Side-chain swaps in a nanobody designed against a primase C-terminal domain-containing protein

The target was a primase C-terminal domain-containing protein from Gammaproteobacteria.

Target sequence: MFERARLWAYKAIRQGWPDYPEWLAACVDRASGYNAQFAQPLPANEVRHTAKSIAKWTHQHLSPAGFR

Starting nanobody, numbered sequentially along the chain: QVQLQESGGGLVQPGGSLRLSCAASGFTSSISARRWYRQAPGEEREFVAFIMAFTGISNYADSVKGRFTISRDNGKNTLYLQMNSLKPEDTAVYFCVAVDEFFRPSWGQGTQVTVSS

Here is the predicted structure of the unmutated complex.
Amino acid sequence: MFERARLWAYKAIRQGWPDYPEWLAACVDRASGYNAQFAQPLPANEVRHTAKSIAKWTHQHLSPAGFR
Amino acid sequence: QVQLQESGGGLVQPGGSLRLSCAASGFTSSISARRWYRQAPGEEREFVAFIMAFTGISNYADSVKGRFTISRDNGKNTLYLQMNSLKPEDTAVYFCVAVDEFFRPSWGQGTQVTVSS
Repeated sequence: MFERARLWAYKAIRQGWPDYPEWLAACVDRASGYNAQFAQPLPANEVRHTAKSIAKWTHQHLSPAGFR
Repeated sequence: QVQLQESGGGLVQPGGSLRLSCAASGFTSSISARRWYRQAPGEEREFVAFIMAFTGISNYADSVKGRFTISRDNGKNTLYLQMNSLKPEDTAVYFCVAVDEFFRPSWGQGTQVTVSS
């Protein structure tokens, strides 16, 4: 589940997503959608925590023009 | 492909309220987020608000926080913008936007909001 969200985030951030609050919201939204597809979804707190980590890392280390 | 139709614009006095609507049709399952933008004459388009399709997480431009509320009715594929305490500087054409999972946008045609005494 979090692997899918991370791989999606790498591709999506290259498309020039707006400022960090919207990027964070998008990562939480995508991870939550993936989580809901499992027979035993993880707790919402865990999903939000991991999505925040993905959003923070990708925003700090990746640019809209690609990986640096 | 998603098609968007805004409505609810008009003329209102300062301090008044309006509610904008945006009906979505076509491939609406591809929508990952919805946004409102606005454009005043001679200005660039300005972000107003967004709402995420699955969680409903939303946020606002600082200039409208506390006055505007974005919401949705997923059963009817309709996006709303409740605008309260309107000011002359809110005068603009308001655009509904839907984006897919890679932020590729579809734009509505816009609805005029005019705040004037």

All structures and binding outcomes described here were computed rather than measured.

The first trial combined S32F and M52F, which, per the model, probably lowered affinity greatly. In the starting binder, Ser32 of the CDR1 loop grazed target Asp29, while Met52 of CDR2 lay against target Ala25, Ala26 and Asp29. With bulky rings at both positions, the binder could not be placed reliably, and the starting design remained the parent.

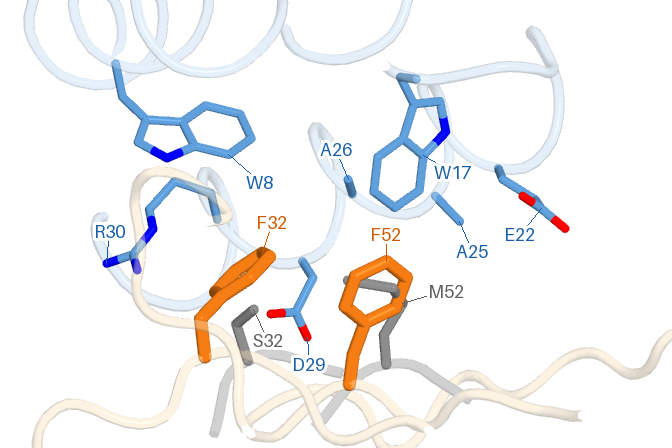
S32F and M52F, with old side chains in gray, new ones in orange, and target residues including Trp8, Ala26 and Asp29 in blue. Only one of the repeated predictions is pictured each time, with dashes for its possible hydrogen bonds; the discussion ignores those that don't recur across predictions.

For N59T, F102Y and F103Y, the predicted outcome was a large loss of affinity. Binder Asn59 had only brushed target Pro21, but in CDR3 Phe102 had covered target Lys11 and Ala12, and Phe103 target Ala12, Trp23 and Ala26. No dependable complex emerged. The added hydroxyls may have been costly to bury on this largely nonpolar surface, although no swap was isolated.

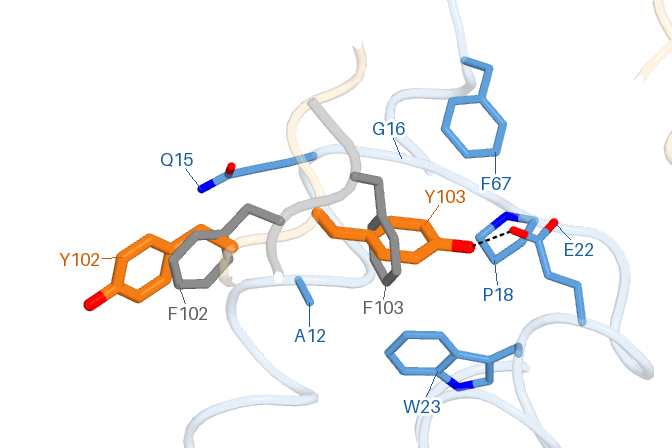
F102Y and F103Y near target Ala12, Gln15, Pro18 and Trp23.

With A53Y, I57L and V99S, the binder's modelled hold on the target was looser. Its Tyr53 still only grazed target Asp29, Leu57 met target Ala25 and Val28 as isoleucine had, and position 99 made no lasting contact. Binder Phe54 shifted its packing from target Ser32 to Asp29, but these small differences did not clearly explain the loss.

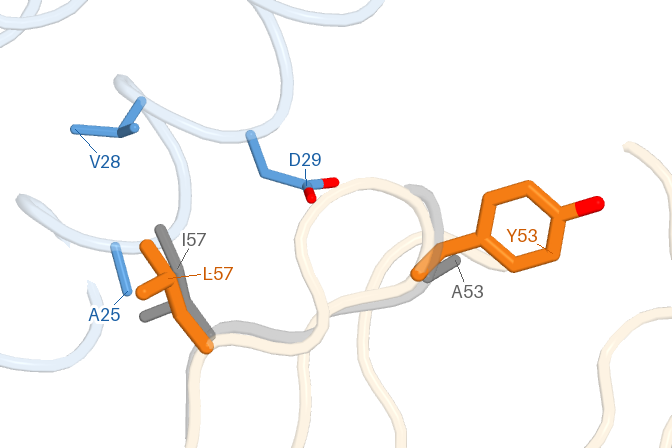
A53Y and I57L beside target Ala25, Val28 and Asp29.

M52F alone appeared to impair predicted binding severely. The binder's methionine had fitted against the helical face formed by target Ala25, Ala26 and Asp29, whereas the phenylalanine variant found no convincing position. A rigid ring presumably adapted less well than a flexible chain in this background, which could also account for the first trial.

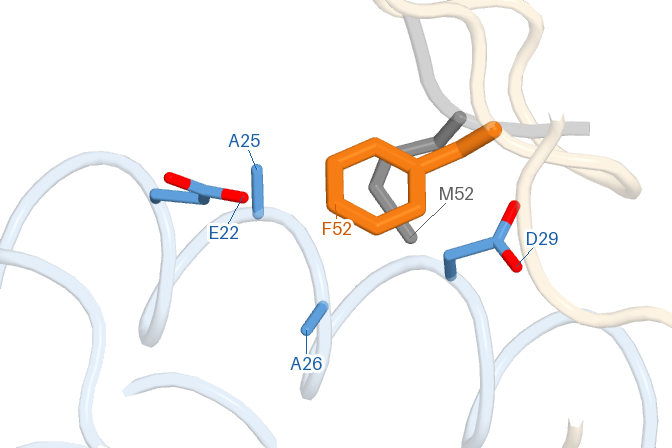
M52F with target Glu22, Ala25, Ala26 and Asp29.

According to the model, E101A with P105K probably left affinity about the same. Binder Ala101 kept the backbone hydrogen bond to target Trp8 but gave up the glutamate's packing and salt bridge with target Arg30, and binder Phe103 lost target Ala26. Position 105 made no stable contact either way. The salt bridge thus seemed dispensable, though neither swap was kept.

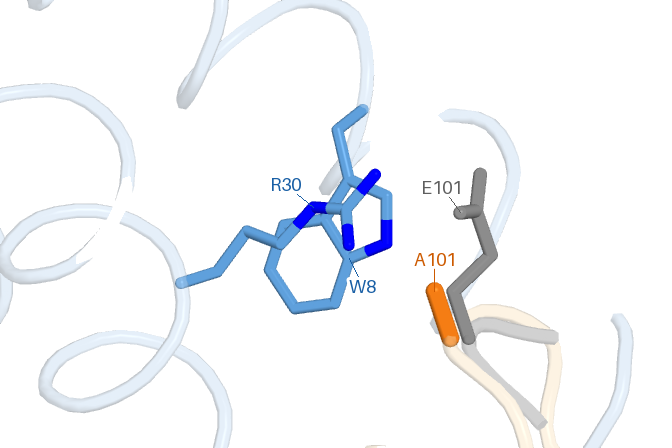
E101A beside target Trp8 and Arg30.

The trial of F50L, T55S and F102Y gave a large predicted loss of affinity. In the parent, Phe50 rested on target Glu22 and Ala25, Thr55 hydrogen-bonded to and lay against target Asp29, and Phe102 met target Lys11 and Ala12. The variant had no trustworthy binding geometry. Smaller CDR2 side chains may have removed useful packing, but F102Y was again a suspect.

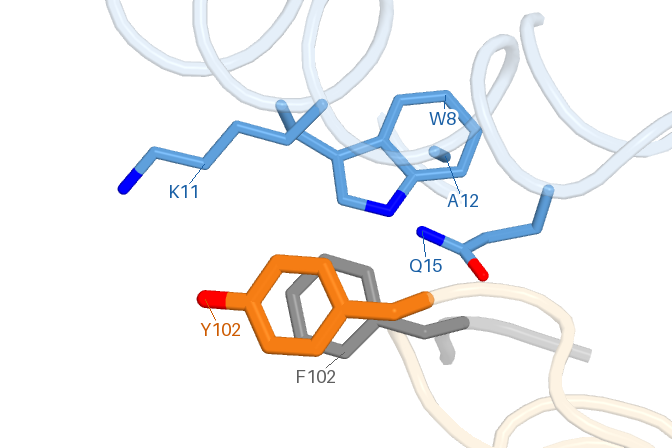
F102Y among target Trp8, Lys11, Ala12 and Gln15.

F50H together with M52V made the computed hold much looser. The parent's Phe50 and Met52 had jointly covered the target helix at Glu22, Ala25, Ala26 and Asp29, and the variant could not be positioned with confidence. A more polar ring and a shorter, branched side chain plausibly covered those alanines less well.

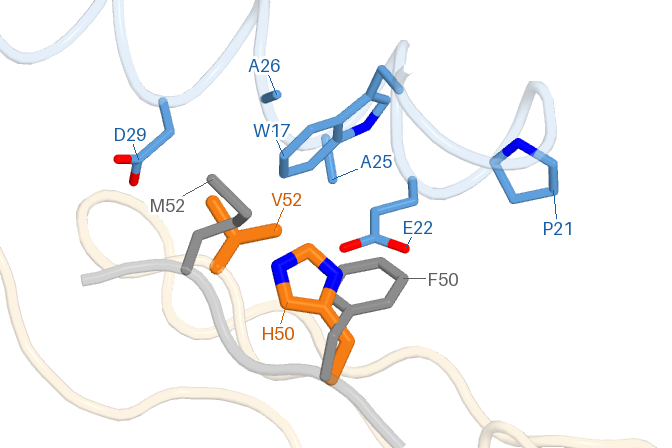
F50H and M52V, laid onto the parent's pose, near target Glu22, Ala25, Ala26 and Asp29.

S32F on its own appeared to have essentially no effect on predicted binding. Where the binder's serine had scarcely reached target Asp29, the ring lay against target Trp8, Ala26 and Arg30. There was evidently room for an aromatic residue, but extra contact did not by itself make a better design, and the parent was retained.

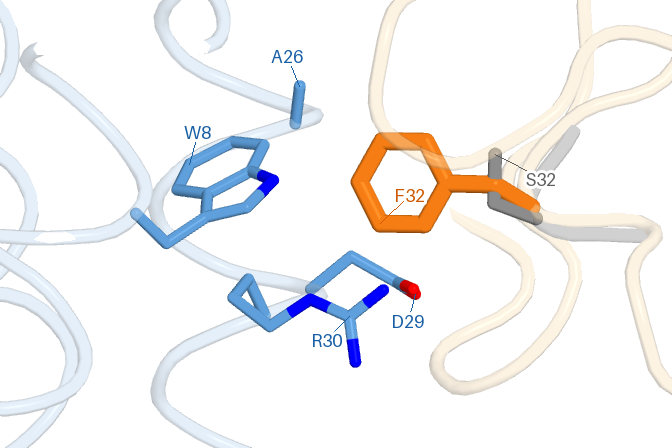
S32F with target Trp8, Ala26, Asp29 and Arg30.

The model indicated that S32N, F50Y and G56I probably reduced affinity sharply. Binder Ser32 and Gly56 had only skimmed target Asp29, while Phe50 had leaned on target Glu22 and Ala25. No reliable complex was available to explain the loss. The new hydroxyl at position 50 may have fitted poorly, or replacing glycine may have strained CDR2.

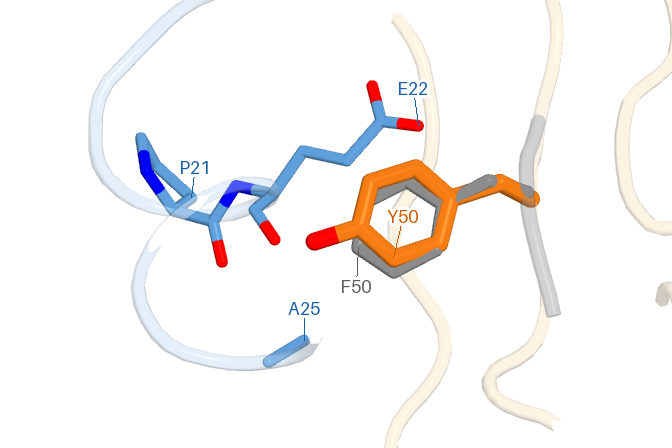
F50Y, superimposed on the parent's pose, beside target Pro21, Glu22 and Ala25.

For A33Y, M52F and E101A, the prediction was a gain of affinity, and this variant became the parent. Binder Ala33 had made no lasting contact, whereas Tyr33 reached target Glu22, lying against it and forming a hydrogen bond. Phe52 took over the methionine's contacts, and Ala101 again lost target Arg30 while keeping its backbone bond to target Trp8. Binder Phe54 also gained target Ala36, and Thr55 gained target Val28. Since M52F alone had been damaging, its effect seemed to depend on the accompanying swaps.

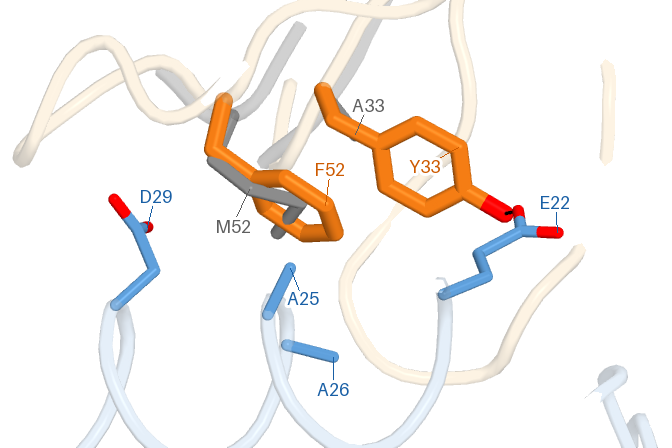
A33Y and M52F with target Glu22, Ala25, Ala26 and Asp29.

Y33F left the modelled hold far looser. It removed only the hydroxyl with which binder Tyr33 could hydrogen-bond to target Glu22, yet the binder no longer settled into a credible position. This suggested that the polar bond was important in this parent, and that a ring alone could not stand in for it.

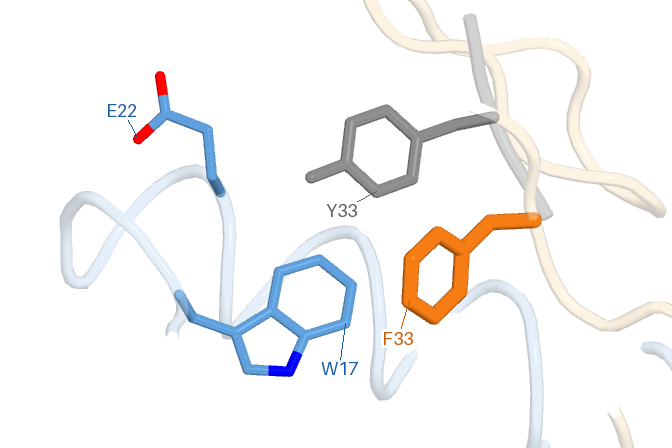
Y33F near target Trp17 and Glu22.

Together, F52M, F54K and T55R appeared to weaken predicted binding greatly. Binder Phe54 and Thr55 had both hydrogen-bonded to target Asp29, with the ring spread over target Ser32, Gly33 and Ala36. Despite the nearby acid, the positively charged variant gave no dependable complex. Methionine had already served at position 52, so the long, charged replacements were the likelier cause.

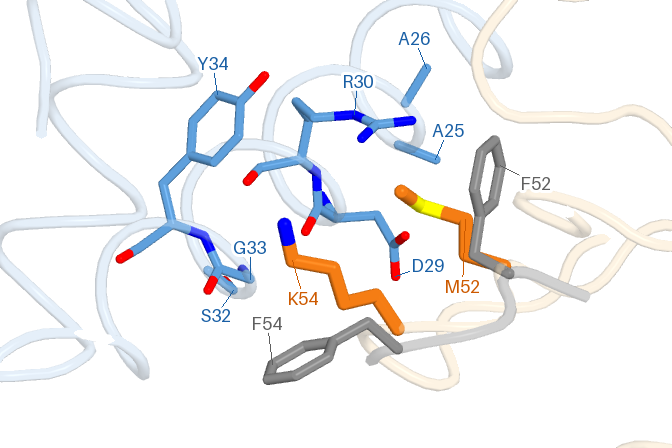
F52M and F54K, laid onto the parent's pose, near target Ala25, Asp29, Ser32 and Gly33.

Per the model, R35K probably raised affinity, and it was carried forward. In CDR1, binder Lys35 formed a salt bridge with target Glu22 just as arginine had, while Thr55 lost its contact with target Val28. The contacts did not explain the gain, though the smaller charged group may have fitted more easily near Tyr33.

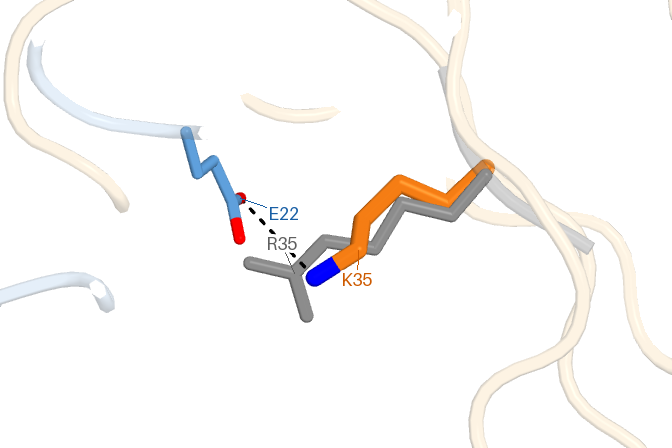
R35K beside target Glu22.

The predicted result of G56N, I57S and A101V was a large drop in affinity. Binder Ile57 had rested on target Val28, whereas Ser57 merely brushed target Ala25, and Asn56 lost the glycine's slight contact with target Asp29. Val101 kept the bond to target Trp8 and added packing against target Arg30, and Thr55 regained target Val28. These additions apparently could not offset the loss of isoleucine's nonpolar bulk or glycine's flexibility.

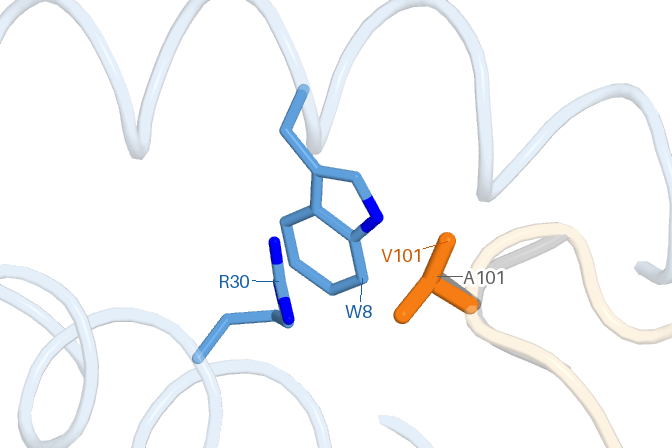
A101V with target Trp8 and Arg30.

With K35R, F54L and F102L, the expected hold was much looser. The parent's Phe54 had covered target Ser32, Gly33 and Ala36, and its Phe102 target Trp8, Lys11, Ala12 and Gln15. The variant could not be placed reliably. Branched leucines may have matched these surfaces poorly, and K35R also undid a favorable swap at the salt bridge to target Glu22.

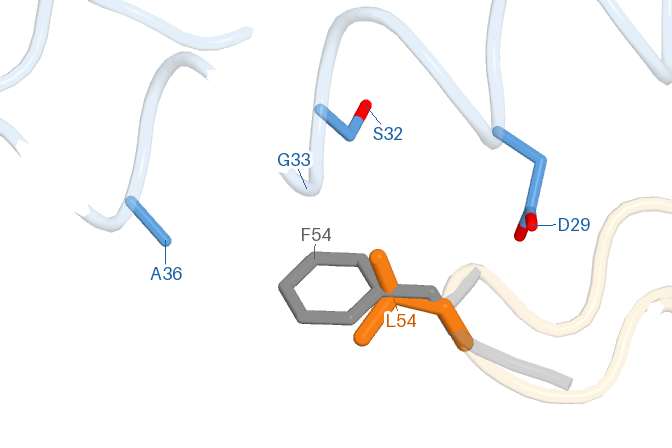
F54L near target Asp29, Ser32, Gly33 and Ala36.

S32N, F54Y and F103Y appeared to damage modelled binding severely. Binder Ser32 had been marginal, but Phe54 had lain along the target helix, and Phe103 had nestled among target Ala12, Gly16, Trp23, Ala26 and the loop residue Pro18. No convincing complex formed. As in the earlier trial containing F103Y, an unsatisfied hydroxyl in this nonpolar site was a possible, unproven cause.

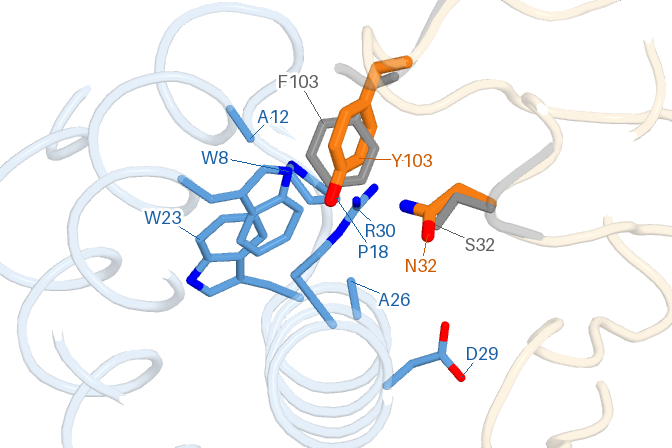
S32N and F103Y with target Trp8, Ala12, Pro18, Trp23 and Asp29.

By the model's estimate, Y33S with F52M probably made little difference to affinity, and the parent stayed. Binder Ser33 lost the tyrosine's grip on target Glu22, Met52 covered the same residues as the ring, and Phe103 gained contact with that glutamate. Set against Y33F and the lone M52F, this suggested that the positions were coupled: Phe52 seemed to need Tyr33, whereas Met52 managed with a small residue there.

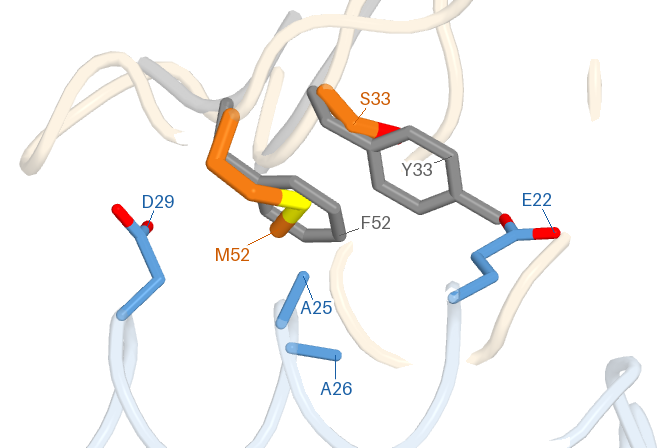
Y33S and F52M beside target Glu22, Ala25, Ala26 and Asp29.

For F102V and F103W, the computed outcome was a steep loss of affinity. The binder's neighboring phenylalanines had spanned the target surface from Trp8 and Lys11 to Pro18 and Trp23, and the variant lacked a well-defined binding position. Valine may have been too short, or tryptophan too large, but the trial could not separate these explanations.

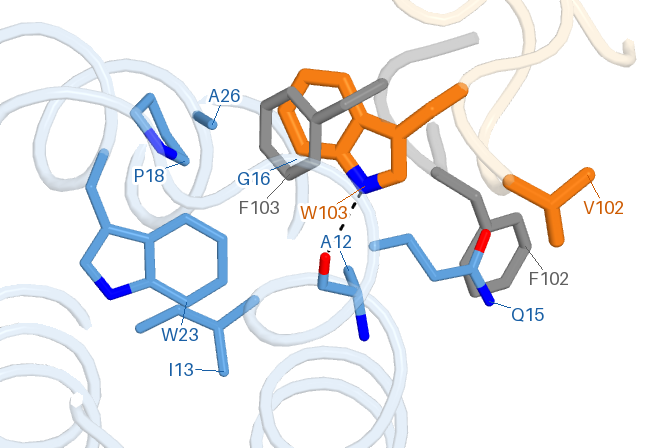
F102V and F103W among target Ala12, Gln15, Gly16, Pro18 and Trp23.

S32F with F102M made the predicted hold tighter, and both swaps were kept. Binder Phe32 turned a glancing contact with target Asp29 into packing against target Trp8, Ala26, Asp29 and Arg30. Met102 retained target Lys11 and Ala12 but released Trp8 and Gln15, while binder Phe103 released target Ala26. The flexible methionine may have made room for the new ring near target Trp8. However, S32F had been neutral in the starting design and F102M was never tested alone, so neither could take sole credit.

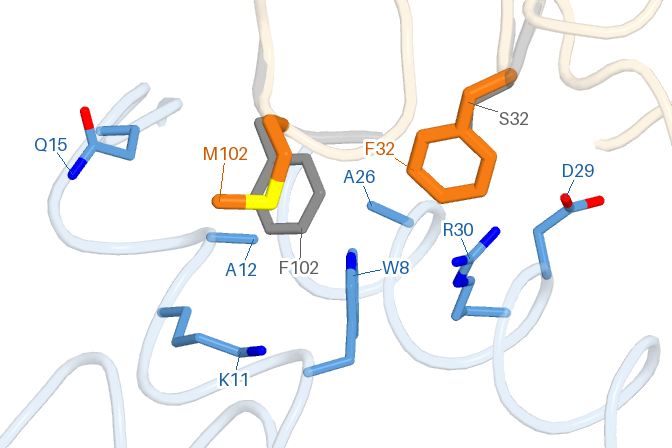
S32F and F102M with target Trp8, Lys11, Ala12, Ala26, Asp29 and Arg30.

This variant, carrying S32F, A33Y, R35K, M52F, E101A and F102M, was the best overall. It was predicted to bind far better than the starting nanobody, with moderate confidence in its modelled interface.

Final sequence: QVQLQESGGGLVQPGGSLRLSCAASGFTSSIFYRKWYRQAPGEEREFVAFIFAFTGISNYADSVKGRFTISRDNGKNTLYLQMNSLKPEDTAVYFCVAVDAMFRPSWGQGTQVTVSS

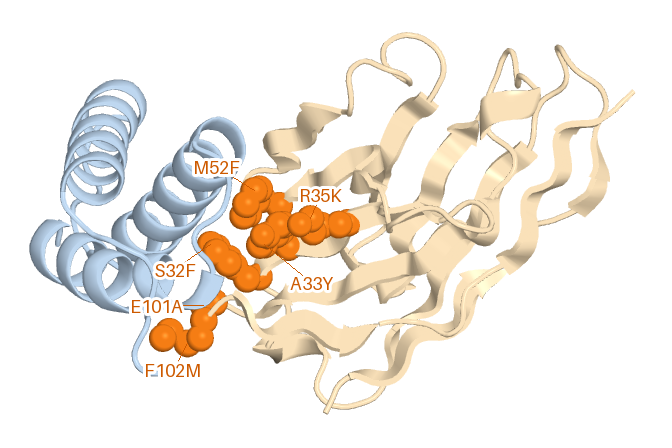
The whole final complex, with the target in pale blue, the binder in pale orange and the side chains that differ from the start as orange spheres.

Taken together, the predictions favored a binder that covered the target's alanine-rich helical surfaces with nonpolar side chains and gave target Glu22 and Asp29 polar partners. In CDR1, this meant Lys35 in preference to arginine for the salt bridge to target Glu22, and Tyr33 for a hydrogen bond to the same residue. In CDR2, Phe50, Phe54 and Ile57 supplied nonpolar cover, while Thr55 and the backbone of Phe54 bonded to target Asp29. Binder position 52 accepted phenylalanine alongside Tyr33, or methionine alongside a small residue. In CDR3, the predictions favored Phe103 against target Ala12, Pro18 and Trp23, and Met102 in combination with Phe32 of CDR1. Alanine sufficed at position 101, whose bond to target Trp8 ran through the backbone.

The predictions disfavored binder Phe52 without Tyr33. They also went against variants that put tyrosine in place of the interface phenylalanines, shrank positions 50 or 57, placed positive charges at 54 and 55, put leucine or valine at 102, or enlarged 103, although those swaps were tested only in combination. Because the same swap could fare differently as its neighbors changed, the favored side chains were best regarded as a set.